The target is an L,D-transpeptidase family protein from Verrucomicrobiaceae.

Target sequence: MVKKAFAACVITLVAVLTWANWPGTPLPTGVNADRVVVVKSSRELILFRESKVLKRYRVSLGRVPIGPKEREGDGKTPEGVYRITEHKRDSTCHLALRISYPGAKDIQRAKAAGVSPGSDIMVHGIRNGWGFLGRSHRFTDWTAGCVAVTNPEIREILSAVPVGTVIEIRE

Starting minibinder sequence: ETKEIKRIIALAMLALFETFEEAFKEMYAMYREKIREAREEGNPEDEEEDREEFLEVYGIFVGIFKATFKAFLEFLEADEE

Here is the predicted structure of the unmutated complex.
Amino acid sequence: MVKKAFAACVITLVAVLTWANWPGTPLPTGVNADRVVVVKSSRELILFRESKVLKRYRVSLGRVPIGPKEREGDGKTPEGVYRITEHKRDSTCHLALRISYPGAKDIQRAKAAGVSPGSDIMVHGIRNGWGFLGRSHRFTDWTAGCVAVTNPEIREILSAVPVGTVIEIRE
Amino acid sequence: ETKEIKRIIALAMLALFETFEEAFKEMYAMYREKIREAREEGNPEDEEEDREEFLEVYGIFVGIFKATFKAFLEFLEADEE
């Protein structure tokens, strides 16, 4: 009984890790997106080219996933229209795309409330050393406000999304 | 028989819970040490980043645990029908 239960536990863990790291359908090489949309309500990041969907990715959001980011430390993911400002290849979350948060609207809202709007909002992978968790990261919203995908997914997104690309984050 | 299978599943859930508990203890010990090292170096930015990293990883593990436990319960309910 105890040996069978232990074996079942090990099999379950192996099955979960296998599923979490199983390769998905790749984005075709040499294809660039011209627009990125994050839909917070459905936990999707969508790559577009000429109004056609290239690929959808499941994402995790900030720990307080409802409502636009209003201040530093609130755990919320921004809402608005931004641009990709940097590709970070030396990220503590594998790879990252920095976005242009805070924008003018975010700054005005934070100023009216007498608070800092925060900074350093990115689309990124999983924290270094923890990439083996793969798709299982999706079961919760765990960031401080960034948008997170798996490490293979951020590699693909970074290669397909040039600096300067528009990213819209909406509910 | 069906009764023996349910007992094996229940024991597997307990073993999985104990595995998660040990993983949480190890994770906590690792981040406690990282945070202490950053504090002793007088680096408040690194200390805050290490605390944030702990919250991120803790959140992912809790999500995995909840999803796994929910799947086991749904399996047991389906088997009763």

All structures and binding effects described here are predictions, made by evaluating modelled interfaces, and none has been measured.

What happens with threonine in place of Ala12, in the binder's first helix, where the alanine only grazes the target's Ala5, Ala8 and Cys9? The complex is predicted to be more stable. Thr12 packs against Ala8 and Cys9, and the binder's Leu16 gains a contact with the target's own Thr12. The slightly larger side chain probably fills space that alanine leaves open. This design becomes the template, the best so far and the basis for the next mutation.

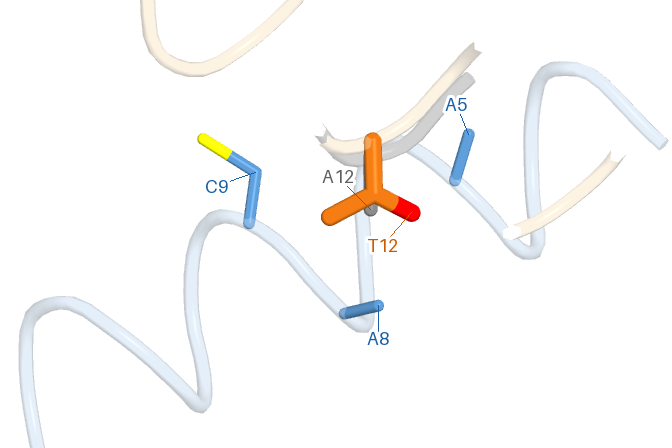
Threonine in place of Ala12 beside the target's Ala5, Ala8 and Cys9, with the old side chain in gray, the new one in orange and target residues in blue. Each close-up shows one of several predicted models, with close polar atoms joined by dashes; only those that persist from model to model count as bonds in the text.

How does phenylalanine fare in place of Gly63, a residue of the binder's second helix that brushes the target's Phe139 and Thr140? By the model, this variant is far less likely to bind, and it is set aside. No reliable bound arrangement emerges, so its contacts cannot be read. One plausible explanation is that the helix lies too close to the target here to admit a ring.

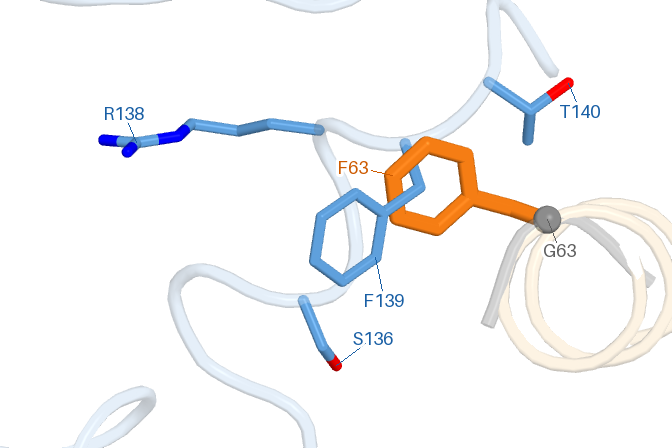
Phenylalanine in place of Gly63, overlaid on the template's pose, near the target's Ser136, Arg138, Phe139 and Thr140.

What about leucine in place of Gly59, one turn earlier, where the glycine makes only faint contact with the target's Thr140 and Trp142? The modelled interaction gets stronger. Leu59 rests against the target's Arg63 and Trp142, suggesting that there is room here to bury a nonpolar side chain against the tryptophan ring and the arginine's hydrocarbon stem. The mutation joins the template.

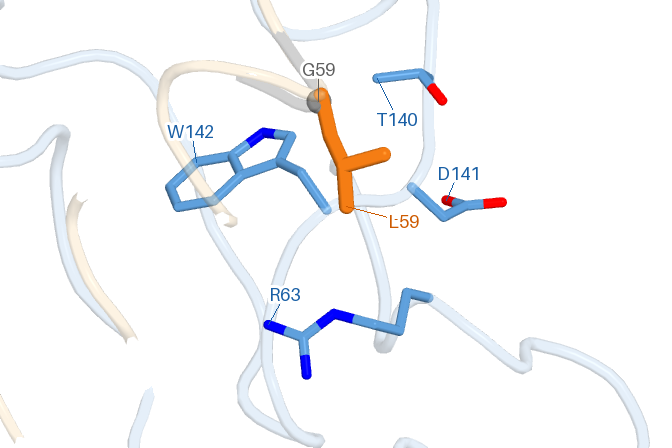
Leucine in place of Gly59, with the target's Arg63, Thr140, Asp141 and Trp142.

Farther along the second helix, Thr68 hardly reaches the target's Thr12, so what does isoleucine in its place do? It gives a better predicted binder. Ile68 packs on the target's Val16, and the binder's Phe20 now meets the target's Leu13, although Leu16 loses its contact with the target's Thr12. Isoleucine keeps threonine's branched shape but has no hydroxyl, which likely suits this greasy stretch of target helix. The template now carries Thr12, Leu59 and Ile68.

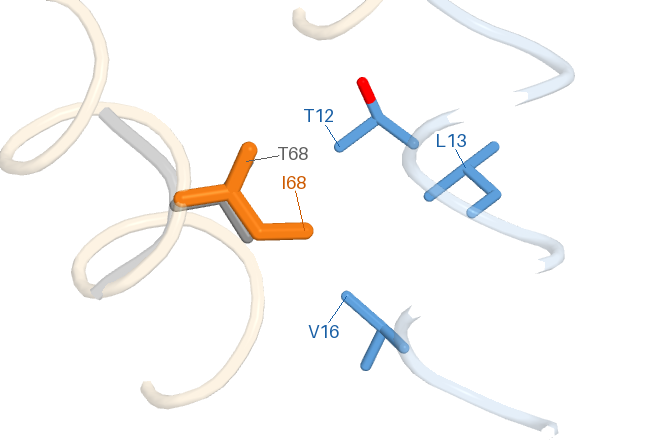
Isoleucine in place of Thr68, with the target's Thr12, Leu13 and Val16.

The binder's Glu56 forms a salt bridge with the target's Arg127 and leans on Trp142; what follows from histidine in its place? The mutation is predicted to destabilize the complex severely and is dropped. The model finds no convincing way to dock this variant. Histidine lacks the negative charge that pairs with arginine, and its rigid ring may also fit the site badly.

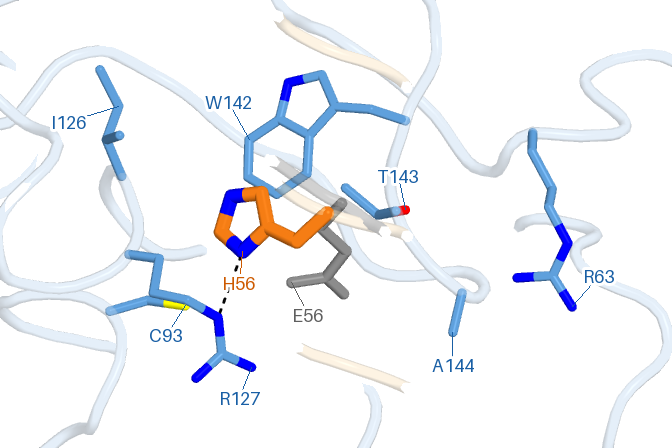
Histidine in place of Glu56, among target residues including Arg63, Arg127 and Trp142.

What comes of glutamate in place of Lys3, near the start of the binder, where lysine has no lasting contact with the target? Predicted binding is about the same, and the template keeps its lysine. Glu3 makes no lasting contact either, which is presumably why reversing the charge matters so little.

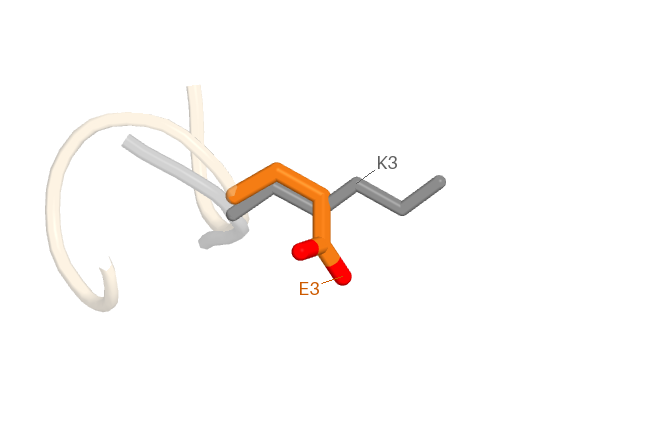
Glutamate in place of Lys3, with no target residue near enough to be shown.

How does the model respond to leucine in place of Ile64, which sits against the target's Ser136 and Phe139? The modelled interaction is essentially unchanged, so Ile64 stays. Leucine touches the same residues. Elsewhere the binder's Val57 picks up the target's Arg127 and Ile60 picks up Leu133, while Ile8 loses the target's Met1. Either isomer seems to supply enough nonpolar surface here.

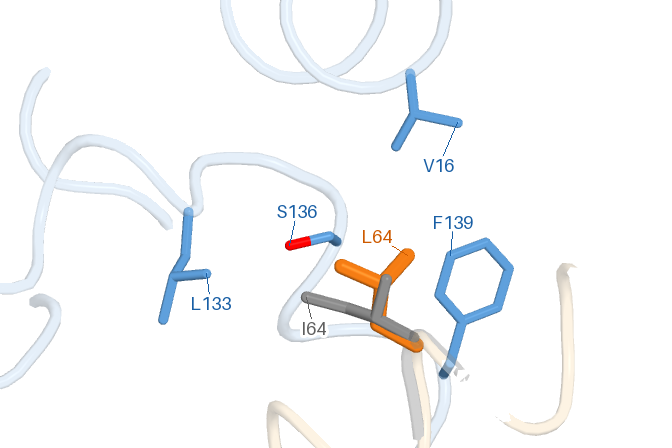
Leucine in place of Ile64, with the target's Val16, Leu133, Ser136 and Phe139.

Back in the first helix, what is the effect of methionine in place of Ala15, which packs on the target's Cys9? The variant is about as likely to bind, by the model, and is not carried forward. Met15 reaches the target's Ala5 and Phe6 as well as Cys9. The binder's Ile8 also gains the target's Lys4, and Leu11 gains Val2 and Ala5. The contacts do not explain why this wider packing brings no benefit.

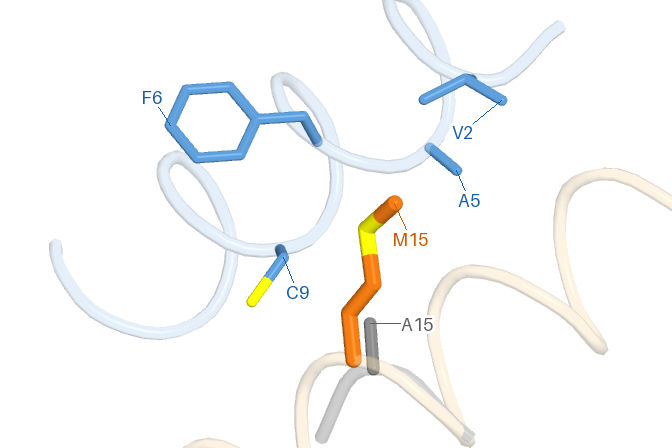
Methionine in place of Ala15, with the target's Val2, Ala5, Phe6 and Cys9.

The binder's Arg7 lies against the target's Met1, so how does glutamate do in its place? Predicted stability holds level, and the template is unchanged. Glu7 only skims Met1, while the binder's Val57 gains a contact with the target's Arg127. Packing against the very end of the target chain probably contributes little.

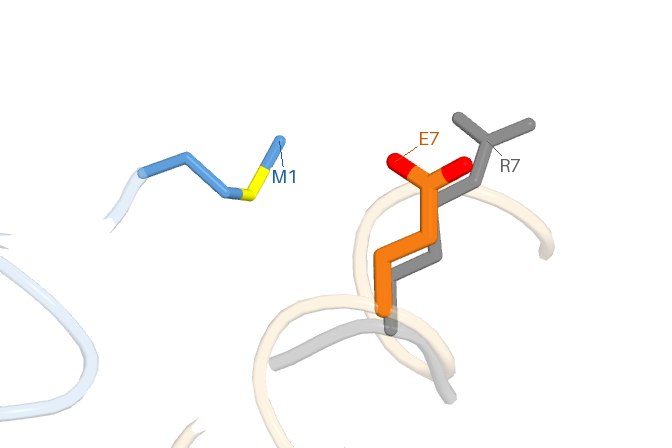
Glutamate in place of Arg7, beside the target's Met1.

What if the binder has aspartate in place of Glu56, the residue that pairs with the target's Arg127 and packs on Trp142? It is neither a better nor a poorer predicted binder, and glutamate is retained. Asp56 keeps both partners and adds a salt bridge to the target's Arg63. The binder's Thr12 also gains the target's Ala5, and Val57 gains Arg127. Set beside the histidine trial, this suggests that negative charge matters more here than exact length.

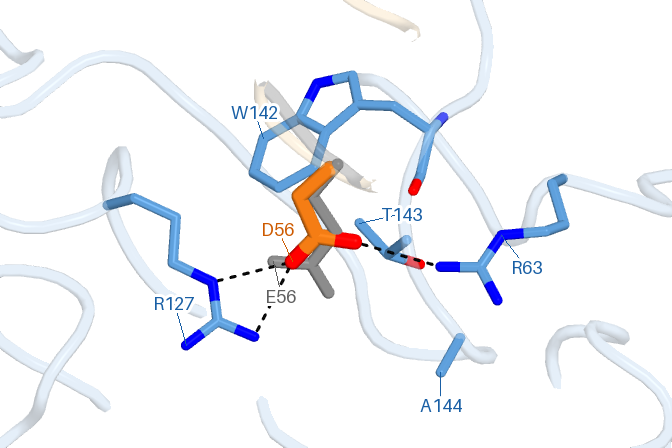
Aspartate in place of Glu56, with the target's Arg63, Arg127, Trp142, Thr143 and Ala144.

Next door, Leu55 packs on the target's Arg63; what does glutamate in its place bring? The modelled interaction stays much as it is, and so does the template. Glu55 packs on Arg63 and forms a salt bridge with it, but the binder's Glu52 loses its own bridge to that arginine. Val57 again touches the target's Arg127. One ion pair appears simply to replace another.

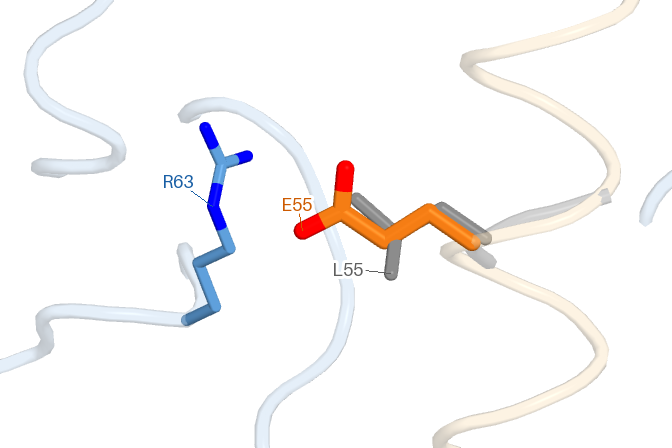
Glutamate in place of Leu55, beside the target's Arg63.

How does the complex respond to leucine in place of Phe61, whose ring contacts the target's Trp130 and Leu133? Its predicted stability barely moves, and Phe61 remains. Leu61 holds on to Leu133 but no longer reaches Trp130, which the binder's Met27 now touches. That new contact may make up for the missing ring.

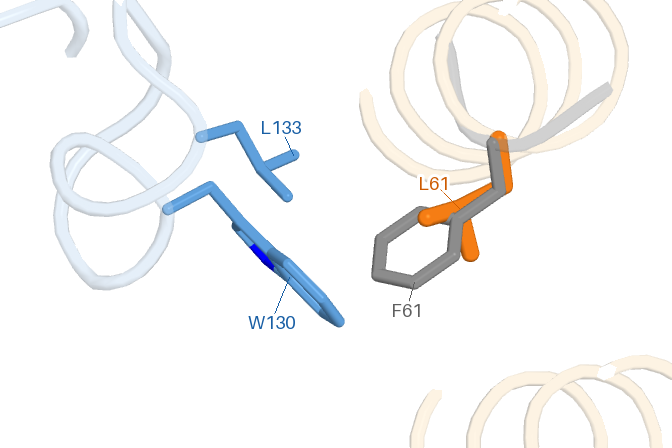
Leucine in place of Phe61, with the target's Trp130 and Leu133.

What does a branched side chain do against the target's Cys9, with isoleucine in place of the Ala15 that packs there? By the model, binding is no more or less likely, so alanine is kept. Like methionine, Ile15 touches the target's Ala5, Phe6 and Cys9, while the binder's Ile8 gains Lys4 and its Thr12 gains Ala5. The position seems to accept larger nonpolar residues without rewarding them.

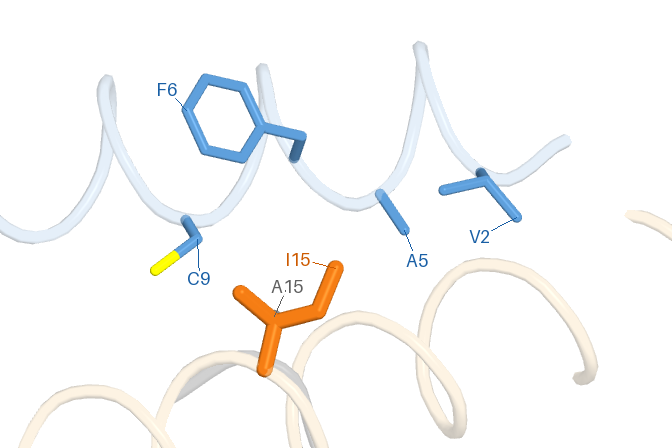
Isoleucine in place of Ala15, with the target's Val2, Ala5, Phe6 and Cys9.

And methionine in place of Glu56, with its salt bridge to the target's Arg127 and its contact with Trp142? The modelled interaction gets weaker, and the mutation is discarded. Met56 packs on the target's Arg127, Trp130 and Trp142 but cannot form an ion pair. The binder's Glu53 gains a hydrogen bond to Trp130 and Ile60 gains Leu133, while Met30 loses Trp130. All the variants at 56 fit the idea that this site prefers an acid, with flexible methionine perhaps easier to accommodate than histidine.

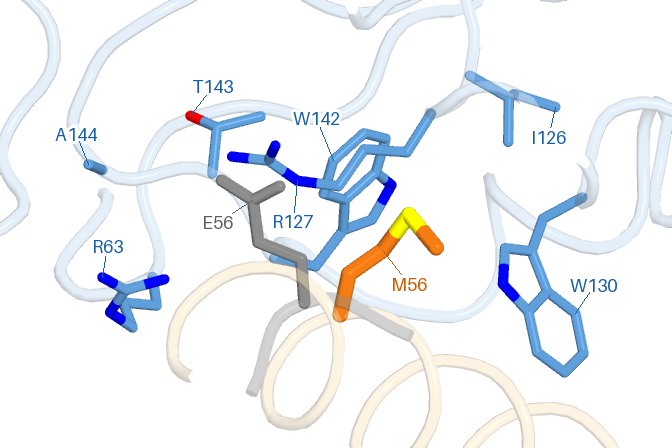
Methionine in place of Glu56, among target residues including Arg63, Arg127, Trp130 and Trp142.

The binder's Glu53 rests on the target's Arg127 without a salt bridge, so what happens with isoleucine in its place? The result is a much poorer predicted binder, which is not kept. Ile53 still packs on Arg127, and the binder's Ile60 gains the target's Leu133. However, the binder's Tyr31 loses its hydrogen bond to the target's Trp130, Met30 loses its packing on that ring, and Thr12 loses Cys9. The branched, uncharged residue may unsettle the loop bearing Arg127 and Trp130, or shift how the whole binder sits.

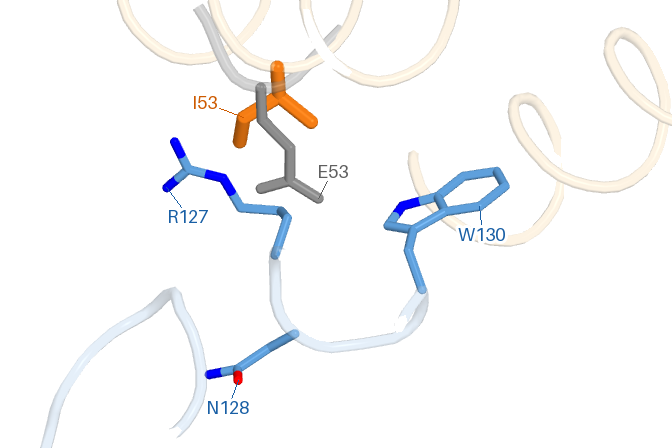
Isoleucine in place of Glu53, with the target's Arg127, Asn128 and Trp130.

One turn along, what about methionine in place of Val57, which packs on the target's Trp130? The mutation is predicted to leave the complex about as stable as before, and valine stays. Met57 keeps Trp130 and extends to the target's Arg127. Nonpolar contact with the tryptophan is probably what counts, and both residues provide it.

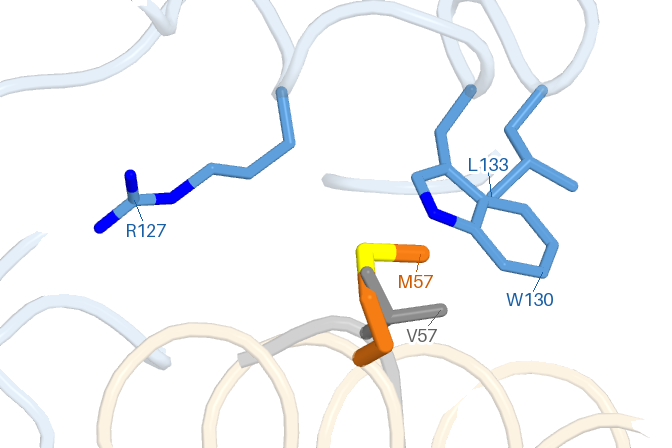
Methionine in place of Val57, with the target's Arg127, Trp130 and Leu133.

What follows from serine in place of Ile60, which nestles against the target's His137 and Trp142? The model rates this variant far less likely to bind, so isoleucine is retained. No dependable structure of the complex emerges. A small polar side chain would presumably leave a gap beside these rings, in the middle of the second helix's binding face.

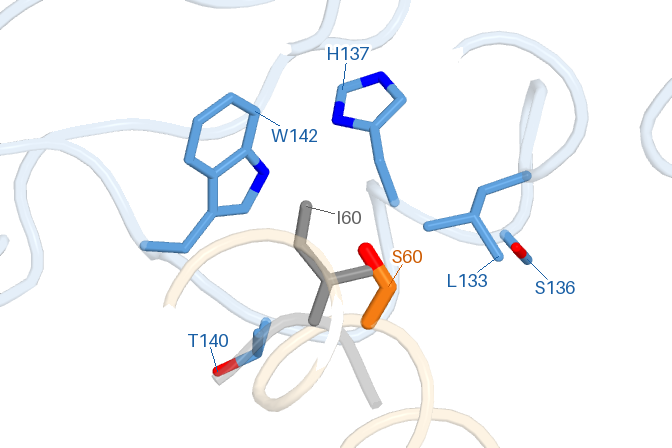
Serine in place of Ile60, overlaid on the template's pose, with the target's Leu133, Ser136, His137, Thr140 and Trp142.

The best design overall has threonine in place of Ala12, leucine in place of Gly59 and isoleucine in place of Thr68. It is a far better predicted binder than the starting design, and its interface is modelled with confidence.

Final sequence: ETKEIKRIIALTMLALFETFEEAFKEMYAMYREKIREAREEGNPEDEEEDREEFLEVYLIFVGIFKAIFKAFLEFLEADEE

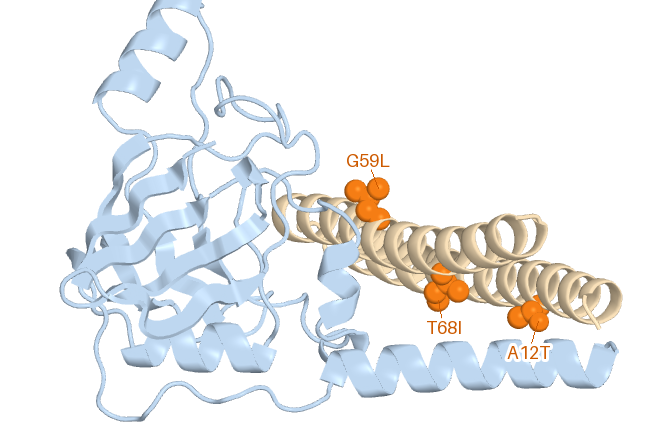
The whole final complex, with the target in pale blue, the binder in pale orange and the side chains that differ from the start as orange spheres.

What, then, does this target want from a binder? The predictions favor filling loosely packed spots with side chains of moderate size: threonine at binder position 12 against the target's Ala8 and Cys9, leucine at 59 against Arg63 and Trp142, and isoleucine at 68 against Val16. They also favor a nonpolar face on the second helix, with Ile60 against the target's His137 and Trp142. Around it, valine or methionine serves at 57, phenylalanine or leucine at 61, and isoleucine or leucine at 64.

Beside the target's Arg127, the model prefers an acid at binder position 56, either glutamate or aspartate. It also favors keeping Glu53, which may help preserve the contacts of the binder's Met30 and Tyr31 with the target's Trp130. The changes tried at 3, 7, 15 and 55 make little predicted difference, even when they add contacts. What the predictions argue against is a bulky ring at 63, a small polar residue at 60, and giving up the acid at 53 or 56.